Designing a minibinder against Cys-tRNA(Pro)/Cys-tRNA(Cys) deacylase

An arginine projects from a helix of the target, Cys-tRNA(Pro)/Cys-tRNA(Cys) deacylase, into a site that also includes several lysines and the chain's N-terminus.

Target sequence: MTPAINLAKKHRLDYQLHEYTHDAQAASFGLEAAEKLGVDAAQVFKTLVVSSDAGALAVAILPVDKTLNFKKMAKALSATKALSCKKVQMADSKLVERTTGYVLGGVSPLGQKKRLPTMIDCSAQTQSTIYVSGGRRGLEIELPPEQLATTLTARFADIIDD

Starting minibinder, 82 residues: QTFEEAFEETQDAFYSNDENWDEAWDRIEEIAEEYGLTLEAKYFAEKDGKVYAVFELVDKDGNVVYAYARLDENGELVIILD

Computed backbone of the complex, before any changes:
């Protein structure tokens, strides 16, 4: 049981669990998930943690086949007043693990130890359901993006590179 | 007591107290460094009727060592390697 699954059960989210045997040598955890589950990569979302220039943490949820745009992310955080920042960068790996309570490669947006400001790429709104990490490699949670956003108190924004 | 109640109690004992959480994580990282292992997963599971935080530590050959962490009745960290 992961904290993500427990939270999804407790909050009665419309979720389904998907498991696959992960390859320790996989180059991309998210692309492996899409391939092994037979799901369009545009429907599979990765969870990244960024750090502001002041050291505050925030979460970005975006398709596994896309790259986070740091300027768009900083702008979305500031515009929604989720976090006042001019710049963001990838957060320190050890800080991410300690703060979220997950091991890298298995970071779920659900059930994190600390609640962090969260942005979801707006492409999620074109999907009836999306896949996010269930809290370990080889475990994905499928759920409606609007329920994910409500649970996380997250906003949708354009945060990816074209 | 249900599994879900035991899960929440065990998680809350760690997550609501940064000293307990940091100590558990520090001890797991020390074990991993000493034995040349990599932390690959963390979750919660039942072992012998109790719920633990479970850390999967993987060696260079892909073998998994399980570290089971919980707080005992005195609030002291217990780690069992399996």
């Amino acid at each position: 049981m992961t904290p993500a699954i427990n939270l999804a059960k407790k909050h009665r989210l419309d979720y389904q669990l998907h498991e696959y045997t992960h390859d320790a040598q996989a180059a991309s955890f998210g692309l492996e998930a899409a391939e092994k589950l037979g799901v369009d990569a545009a429907q599979v979302f990765k969870t990244l943690v960024v750090s502001s220039d002041a050291g505050a943490l925030a979460v970005a949820i975006l398709p596994v086949d896309k790259t986070l745009n740091f300027k768009k992310m900083a702008k979305a955080l500031s515009a929604t007043k989720a976090l006042s920042c001019k710049k963001v960068q990838m957060a320190d790996s050890k800080l991410v693990e300690r703060t979220t309570g997950y091991v890298l490669g298995g970071v779920s947006p659900l059930g994190q130890k600390k609640r962090l400001p969260t942005m979801i790429d707006c492409s999620a709104q074109t999907q009836s359901t999306i896949y996010v990490s269930g809290g370990r490699r080889g475990l994905e949670i499928e759920l409606p993006p609007e329920q994910l956003a409500t649970t996380l108190t997250a906003r949708f924004a354009d945060i990816i590179d074209d | 007591q249900t599994f879900e109640e035991a899960f929440e109690e065990t998680q809350d004992a760690f997550y609501s107290n940064d000293e307990n959480w940091d100590e558990a994580w520090d001890r797991i990282e020390e074990i991993a460094e000493e034995y040349g292992l990599t932390l690959e997963a963390k979750y919660f599971a039942e072992k012998d009727g109790k719920v633990y935080a479970v850390f999967e530590l993987v060696d260079k050959d892909g073998n998994v060592v399980y570290a089971y962490a919980r707080l005992d009745e005195n609030g002291e960290l217990v780690i069992i390697l399996d």

That arginine, R98, faces the binder's second helix, while the first helix and first strand meet the target's N-terminal end. All structures and binding outcomes here are computed predictions, and none has been measured. Each mutant is made from and compared with the reference, the best design so far. A change carries forward only where stated.

1. Problem: F7, in the binder's first helix, rests against target M1, T2, P3 and N6. What does F7I do to the predicted strength of the complex? Solution: It weakens it. I7 reaches only M1, binder E8 loses its hydrogen bond to target N6, and binder Y15 leaves target P3. Isoleucine probably cannot replace a broad, flat ring.

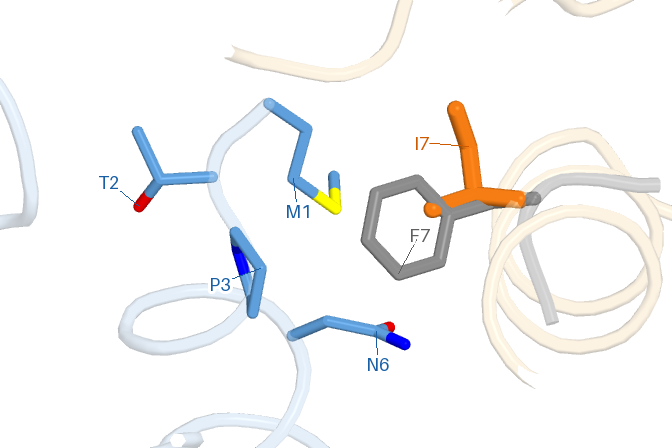
F7I beside target M1, T2, P3 and N6, with the old side chain gray, the new one orange and target residues blue. Each close-up shows one of several predicted models, with close polar atoms joined by dashes; the text goes by what most predictions agree on, which may be fewer bonds.

2. Problem: Binder E8, also in the first helix, hydrogen-bonds to target N6 and forms a salt bridge with K10. Does E8P bring stronger predicted binding than the reference? Solution: No, it weakens greatly, and no reliable bound arrangement emerges. Proline lacks the carboxylate and probably distorts the helix too.

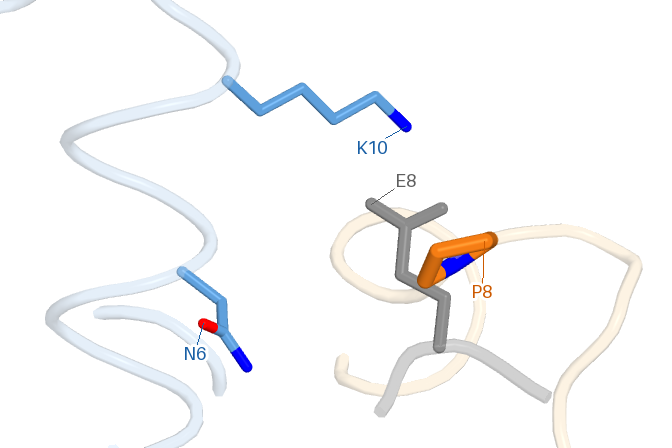
E8P with target N6 and K10.

3. Problem: F7L replaces the binder ring lying across target M1, T2, P3 and N6. Is this mutant predicted to be a weaker or stronger partner? Solution: Far weaker, it appears, with no dependable placement on the target. Hydrophobicity alone seems insufficient here.

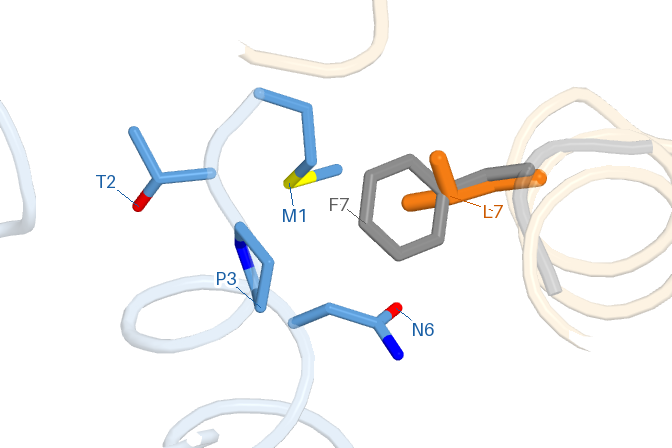
F7L laid onto the reference pose, with target M1, T2, P3 and N6.

4. Problem: A41, in the binder's first strand, just grazes target V103. Is A41Y deleterious to modelled binding? Solution: Yes, severely, and the complex cannot be placed with confidence. There may be too little room for a ring.

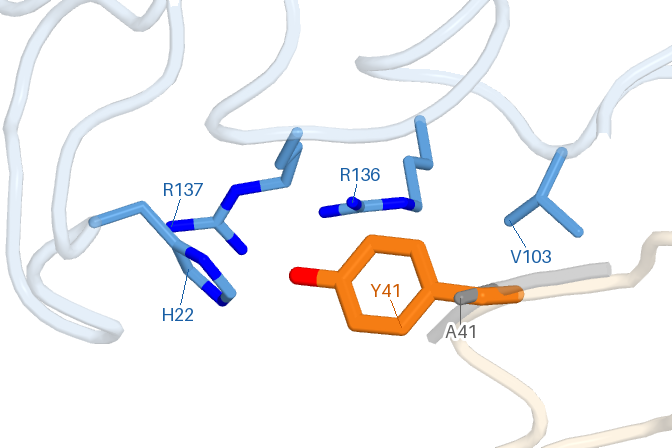
A41Y laid onto the reference pose, with target H22, V103, R136 and R137.

5. Problem: A41M puts a flexible side chain at the same binder position, beside target V103. How does predicted affinity respond? Solution: It falls steeply, again without a trustworthy pose. Since methionine fares like tyrosine, size is the likely difficulty.

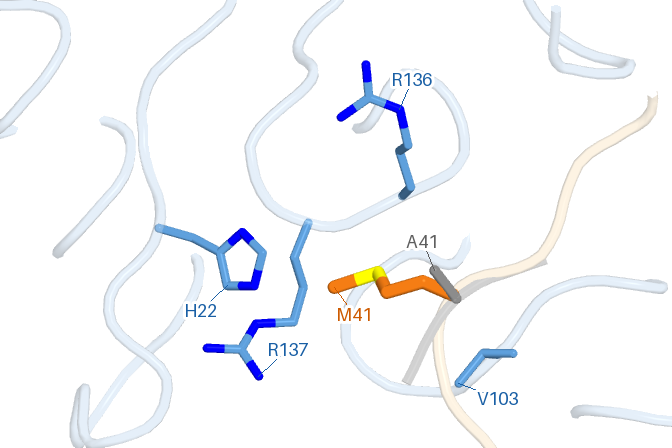
A41M laid onto the reference pose, with target H22, V103, R136 and R137.

6. Problem: D26, in the binder's second helix, forms a salt bridge with target R98. What does D26Y do to the modelled complex? Solution: It weakens it greatly, leaving the docking uncertain. Lost charge pairing, added bulk or both could be responsible.

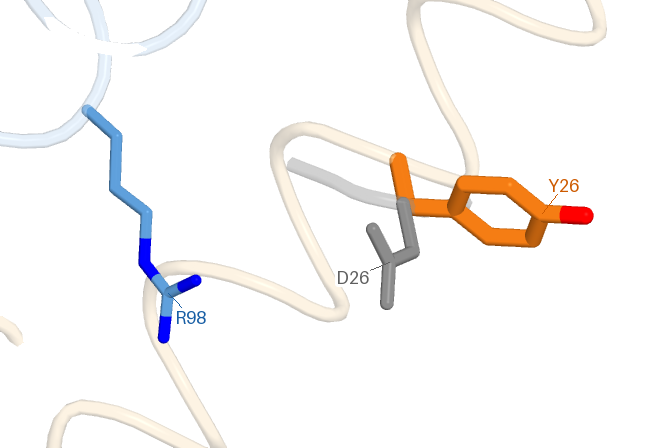
D26Y with target R98.

7. Problem: Binder E29, further along that helix, forms salt bridges with target K94 and R98. Does E29R bring stronger predicted binding? Solution: No, it weakens. R29 pairs with target E97 but lies against K94, and binder K42 loses its hydrogen bond to the target's G101 backbone. Repulsion from the positive K94 is a plausible cause.

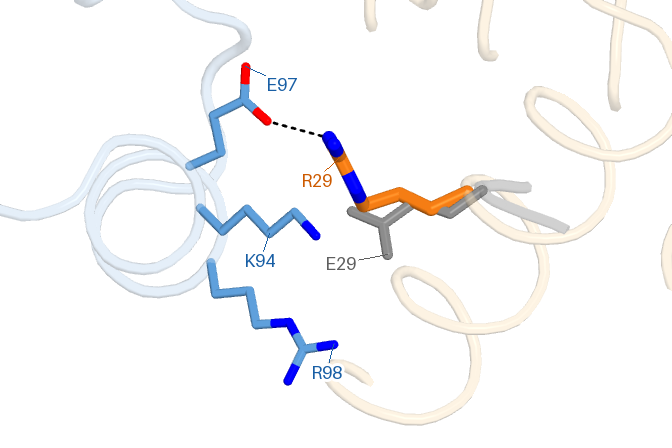
E29R with target K94, E97 and R98.

8. Problem: Q11, in the binder's first helix, leans on target P3. Is Q11F expected to make a weaker or stronger partner? Solution: Much weaker, it appears, and no convincing complex is found. A rigid ring may not fit where glutamine does.

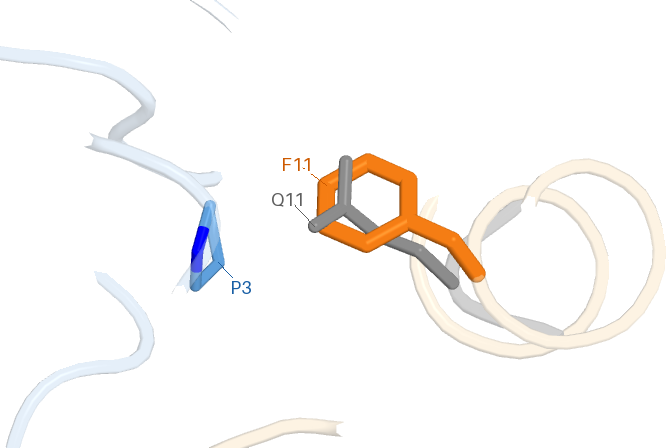
Q11F laid onto the reference pose, with target P3.

9. Problem: F44, in the binder's first strand, shares a backbone hydrogen bond with target M1 and contacts P3. Is F44Y deleterious to predicted binding? Solution: Yes, markedly so in this reference. Without a reliable pose, the contacts cannot explain the cost of an added hydroxyl.

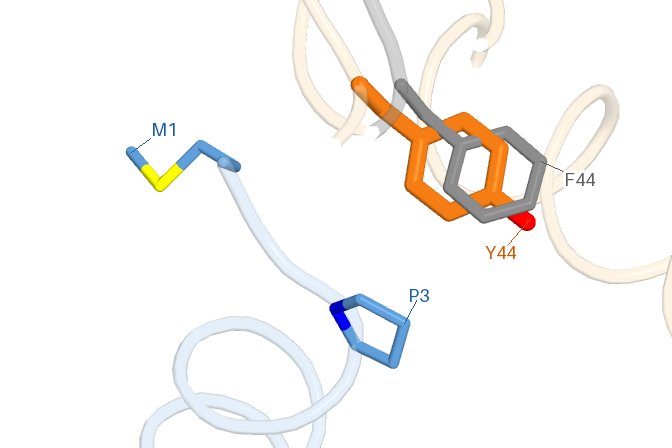
F44Y with target M1 and P3.

10. Problem: E29Y removes the binder carboxylate that pairs with target K94 and R98. Describe the effect on predicted affinity. Solution: It rises, and this mutant becomes the reference. Y29 lies against target K94 and hydrogen-bonds to E97. Binder W25 gains contact with target G101, while binder Y15 leaves target P3. Tyrosine probably suits this spot by offering a surface to the lysine and a hydrogen bond to the glutamate, without charge repulsion.

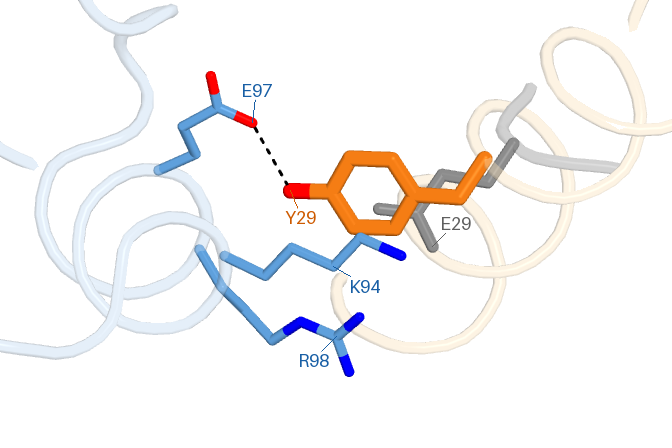
E29Y with target K94, E97 and R98.

11. Problem: F7Y adds a hydroxyl to the binder ring covering target M1, T2, P3 and N6. What does it do to the computed strength of the complex? Solution: Nothing notable, so F7 stays. Y7 retains only M1 and N6, and binder Q11 leaves target P3. The aromatic ring seems to matter more than the full set of contacts.

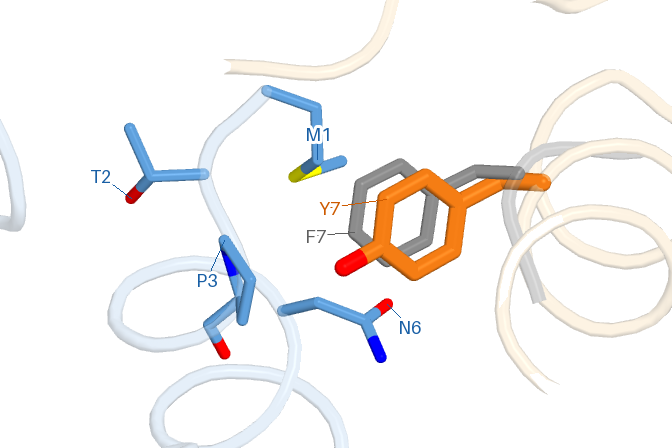
F7Y with target M1, T2, P3 and N6.

12. Problem: W25, in the binder's second helix, lies over target E97, R98 and G101. Does W25D bring stronger predicted binding? Solution: No, it weakens. D25 forms a salt bridge with R98 and other contacts shift: binder D18 gains target K114, binder Y15 regains P3, binder F7 loses T2 and P3, and binder K42 trades the backbone of G101 for that of E97. The new charge pairs apparently cannot replace tryptophan's broad surface.

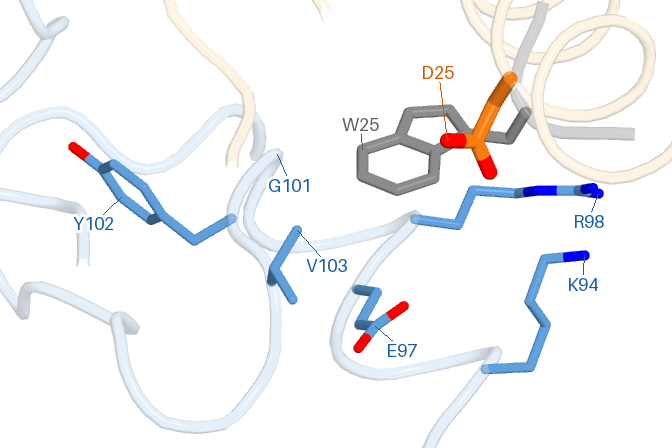
W25D with target K94, E97, R98, G101, Y102 and V103.

13. Problem: Binder F7 still covers target M1, T2, P3 and N6 in the reference carrying E29Y. Is F7I predicted to make a weaker or stronger partner here? Solution: Weaker, it appears. Again I7 touches only M1, and binder E8 loses its bond to target N6, which supports a preference for a ring.

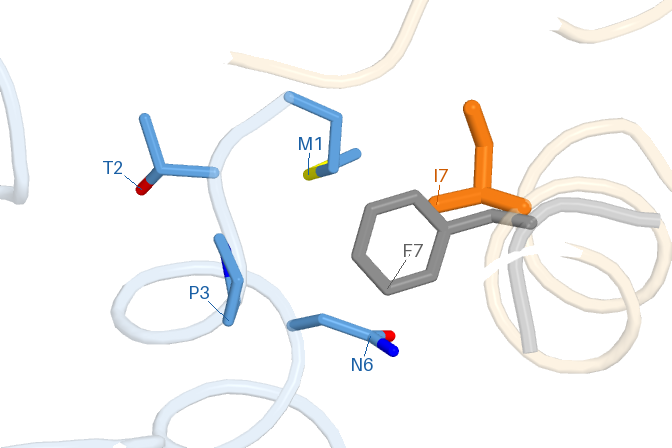
F7I with target M1, T2, P3 and N6.

14. Problem: Y15, in the binder's first helix, sits against target K113. Is Y15G deleterious to modelled binding? Solution: Yes. G15 hardly reaches K113, although binder E8 gains packing against target N6. Glycine likely costs both contact surface and helix stability.

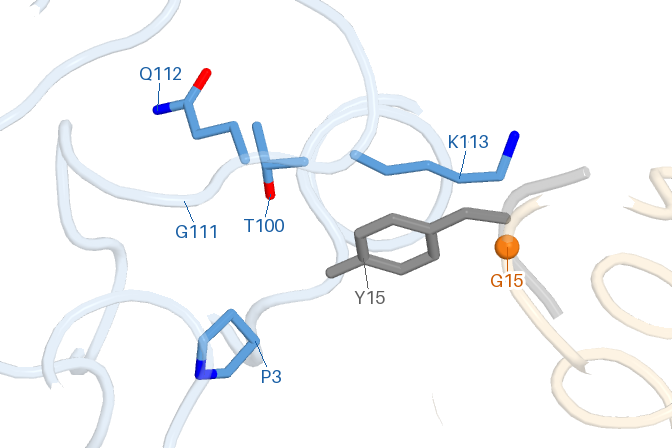
Y15G with target P3, T100, G111, Q112 and K113.

15. Problem: L71, in the binder's third strand, makes no lasting contact with the target. Describe the effect of L71V on predicted affinity. Solution: It rises, and the reference becomes E29Y/L71V. V71 makes no lasting contact either, so the interface does not explain the gain. Valine's preference for strands might help the fold.

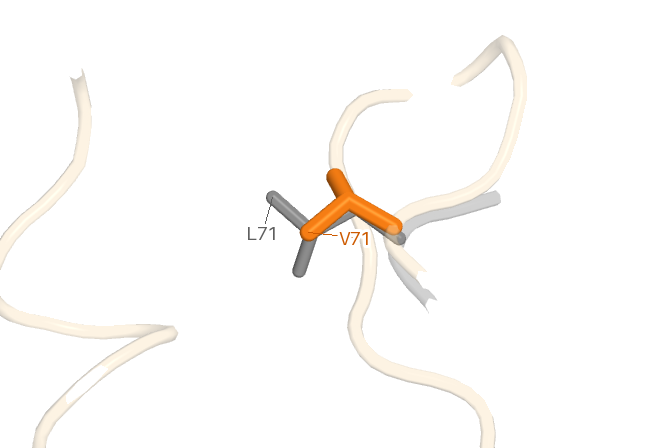
L71V, with no target residue near enough to draw.

16. Problem: Q11S shortens the binder side chain resting on target P3. What does it do to the predicted strength of the complex? Solution: It weakens it. S11 has no persistent target contact, and binder Y15 loses the hydrogen bond it makes to the target's G111 backbone in the reference. Serine seems too short, where phenylalanine may be too bulky.

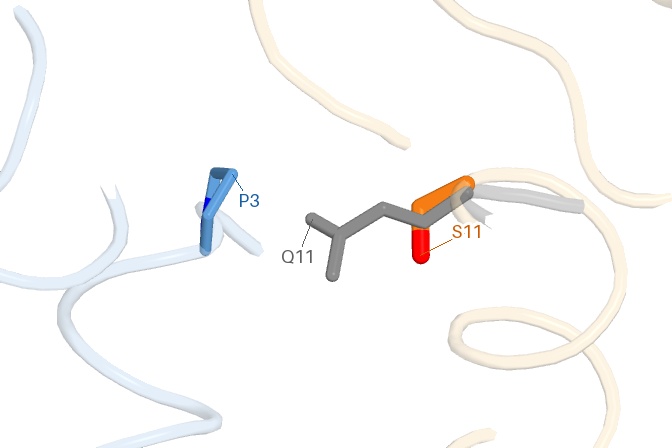
Q11S with target P3.

17. Problem: In the E29Y/L71V reference, binder F44 bonds backbone to backbone with target M1 and touches P3. Does F44Y bring stronger predicted binding here? Solution: Yes, and the change joins the reference. Y44 keeps the same contacts, so they do not explain the gain. The contrast with mutant 9 suggests a dependence on E29Y, L71V or both, or some variability in the prediction.

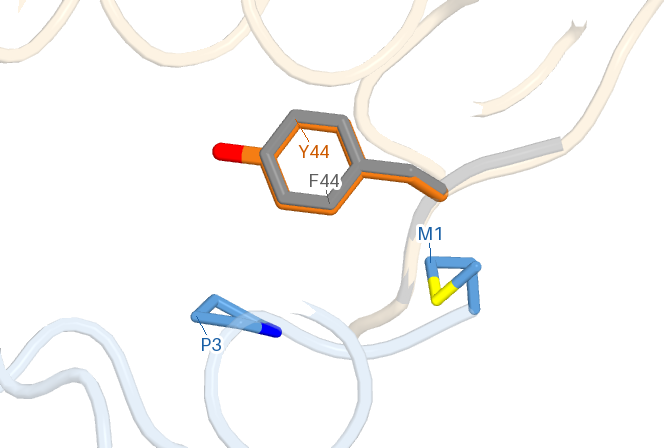
F44Y with target M1 and P3.

18. Problem: Y43, in the binder's first strand, only brushes target M1, T2 and R136. Is Y43Q expected to make a weaker or stronger partner? Solution: Apparently neither, so Y43 stays. Q43 skims the same residues, suggesting that this side chain contributes little.

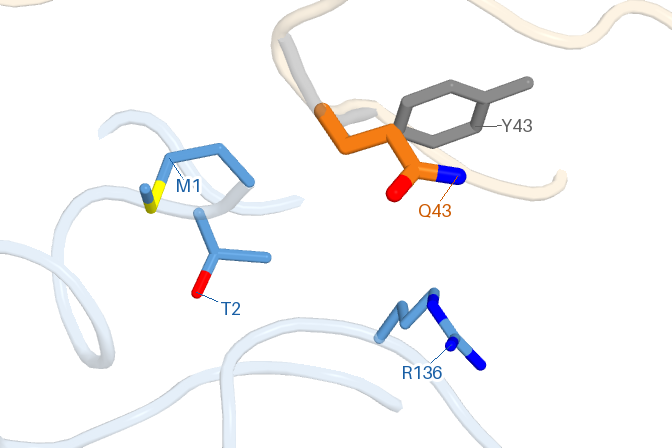
Y43Q with target M1, T2 and R136.

The best design overall is E29Y/L71V/F44Y. Its interface is confidently modelled, and its predicted binding is far better than that of the start.

Final sequence: QTFEEAFEETQDAFYSNDENWDEAWDRIYEIAEEYGLTLEAKYYAEKDGKVYAVFELVDKDGNVVYAYARVDENGELVIILD

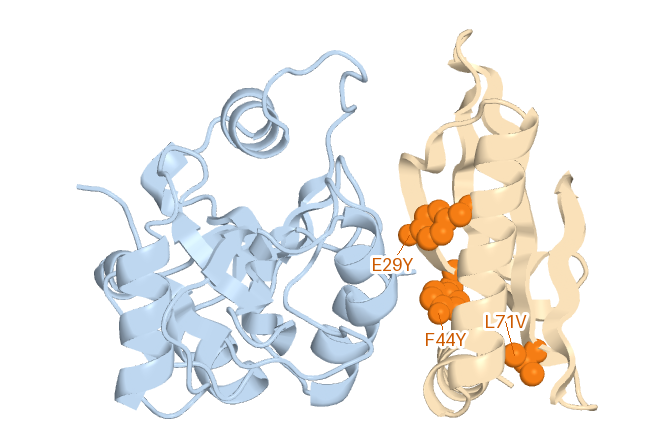
The whole final complex, with the target pale blue, the binder pale orange and side chains that differ from the start as orange spheres.

The predictions favor a binder that covers both the target's N-terminal end and the region around R98. In the first helix, that means an aromatic ring at position 7, glutamate at 8 for target N6 and K10, glutamine at 11 against P3, and tyrosine at 15 for G111 and K113. In the second, they favor tryptophan at 25 and aspartate at 26 against target R98, with tyrosine at 29 meeting K94 and E97. Binder W21 and D22 also engage R98 in the model, though neither is varied here.

In the strands, the predictions favor a small residue at 41 and valine at 71. Position 44 pairs with the backbone of target M1, and tyrosine helps there only in the design carrying E29Y/L71V. They disfavor isoleucine or leucine at 7, proline at 8, phenylalanine or serine at 11, loss of the ring at 15 or 25, tyrosine at 26, a positive charge at 29 and bulk at 41.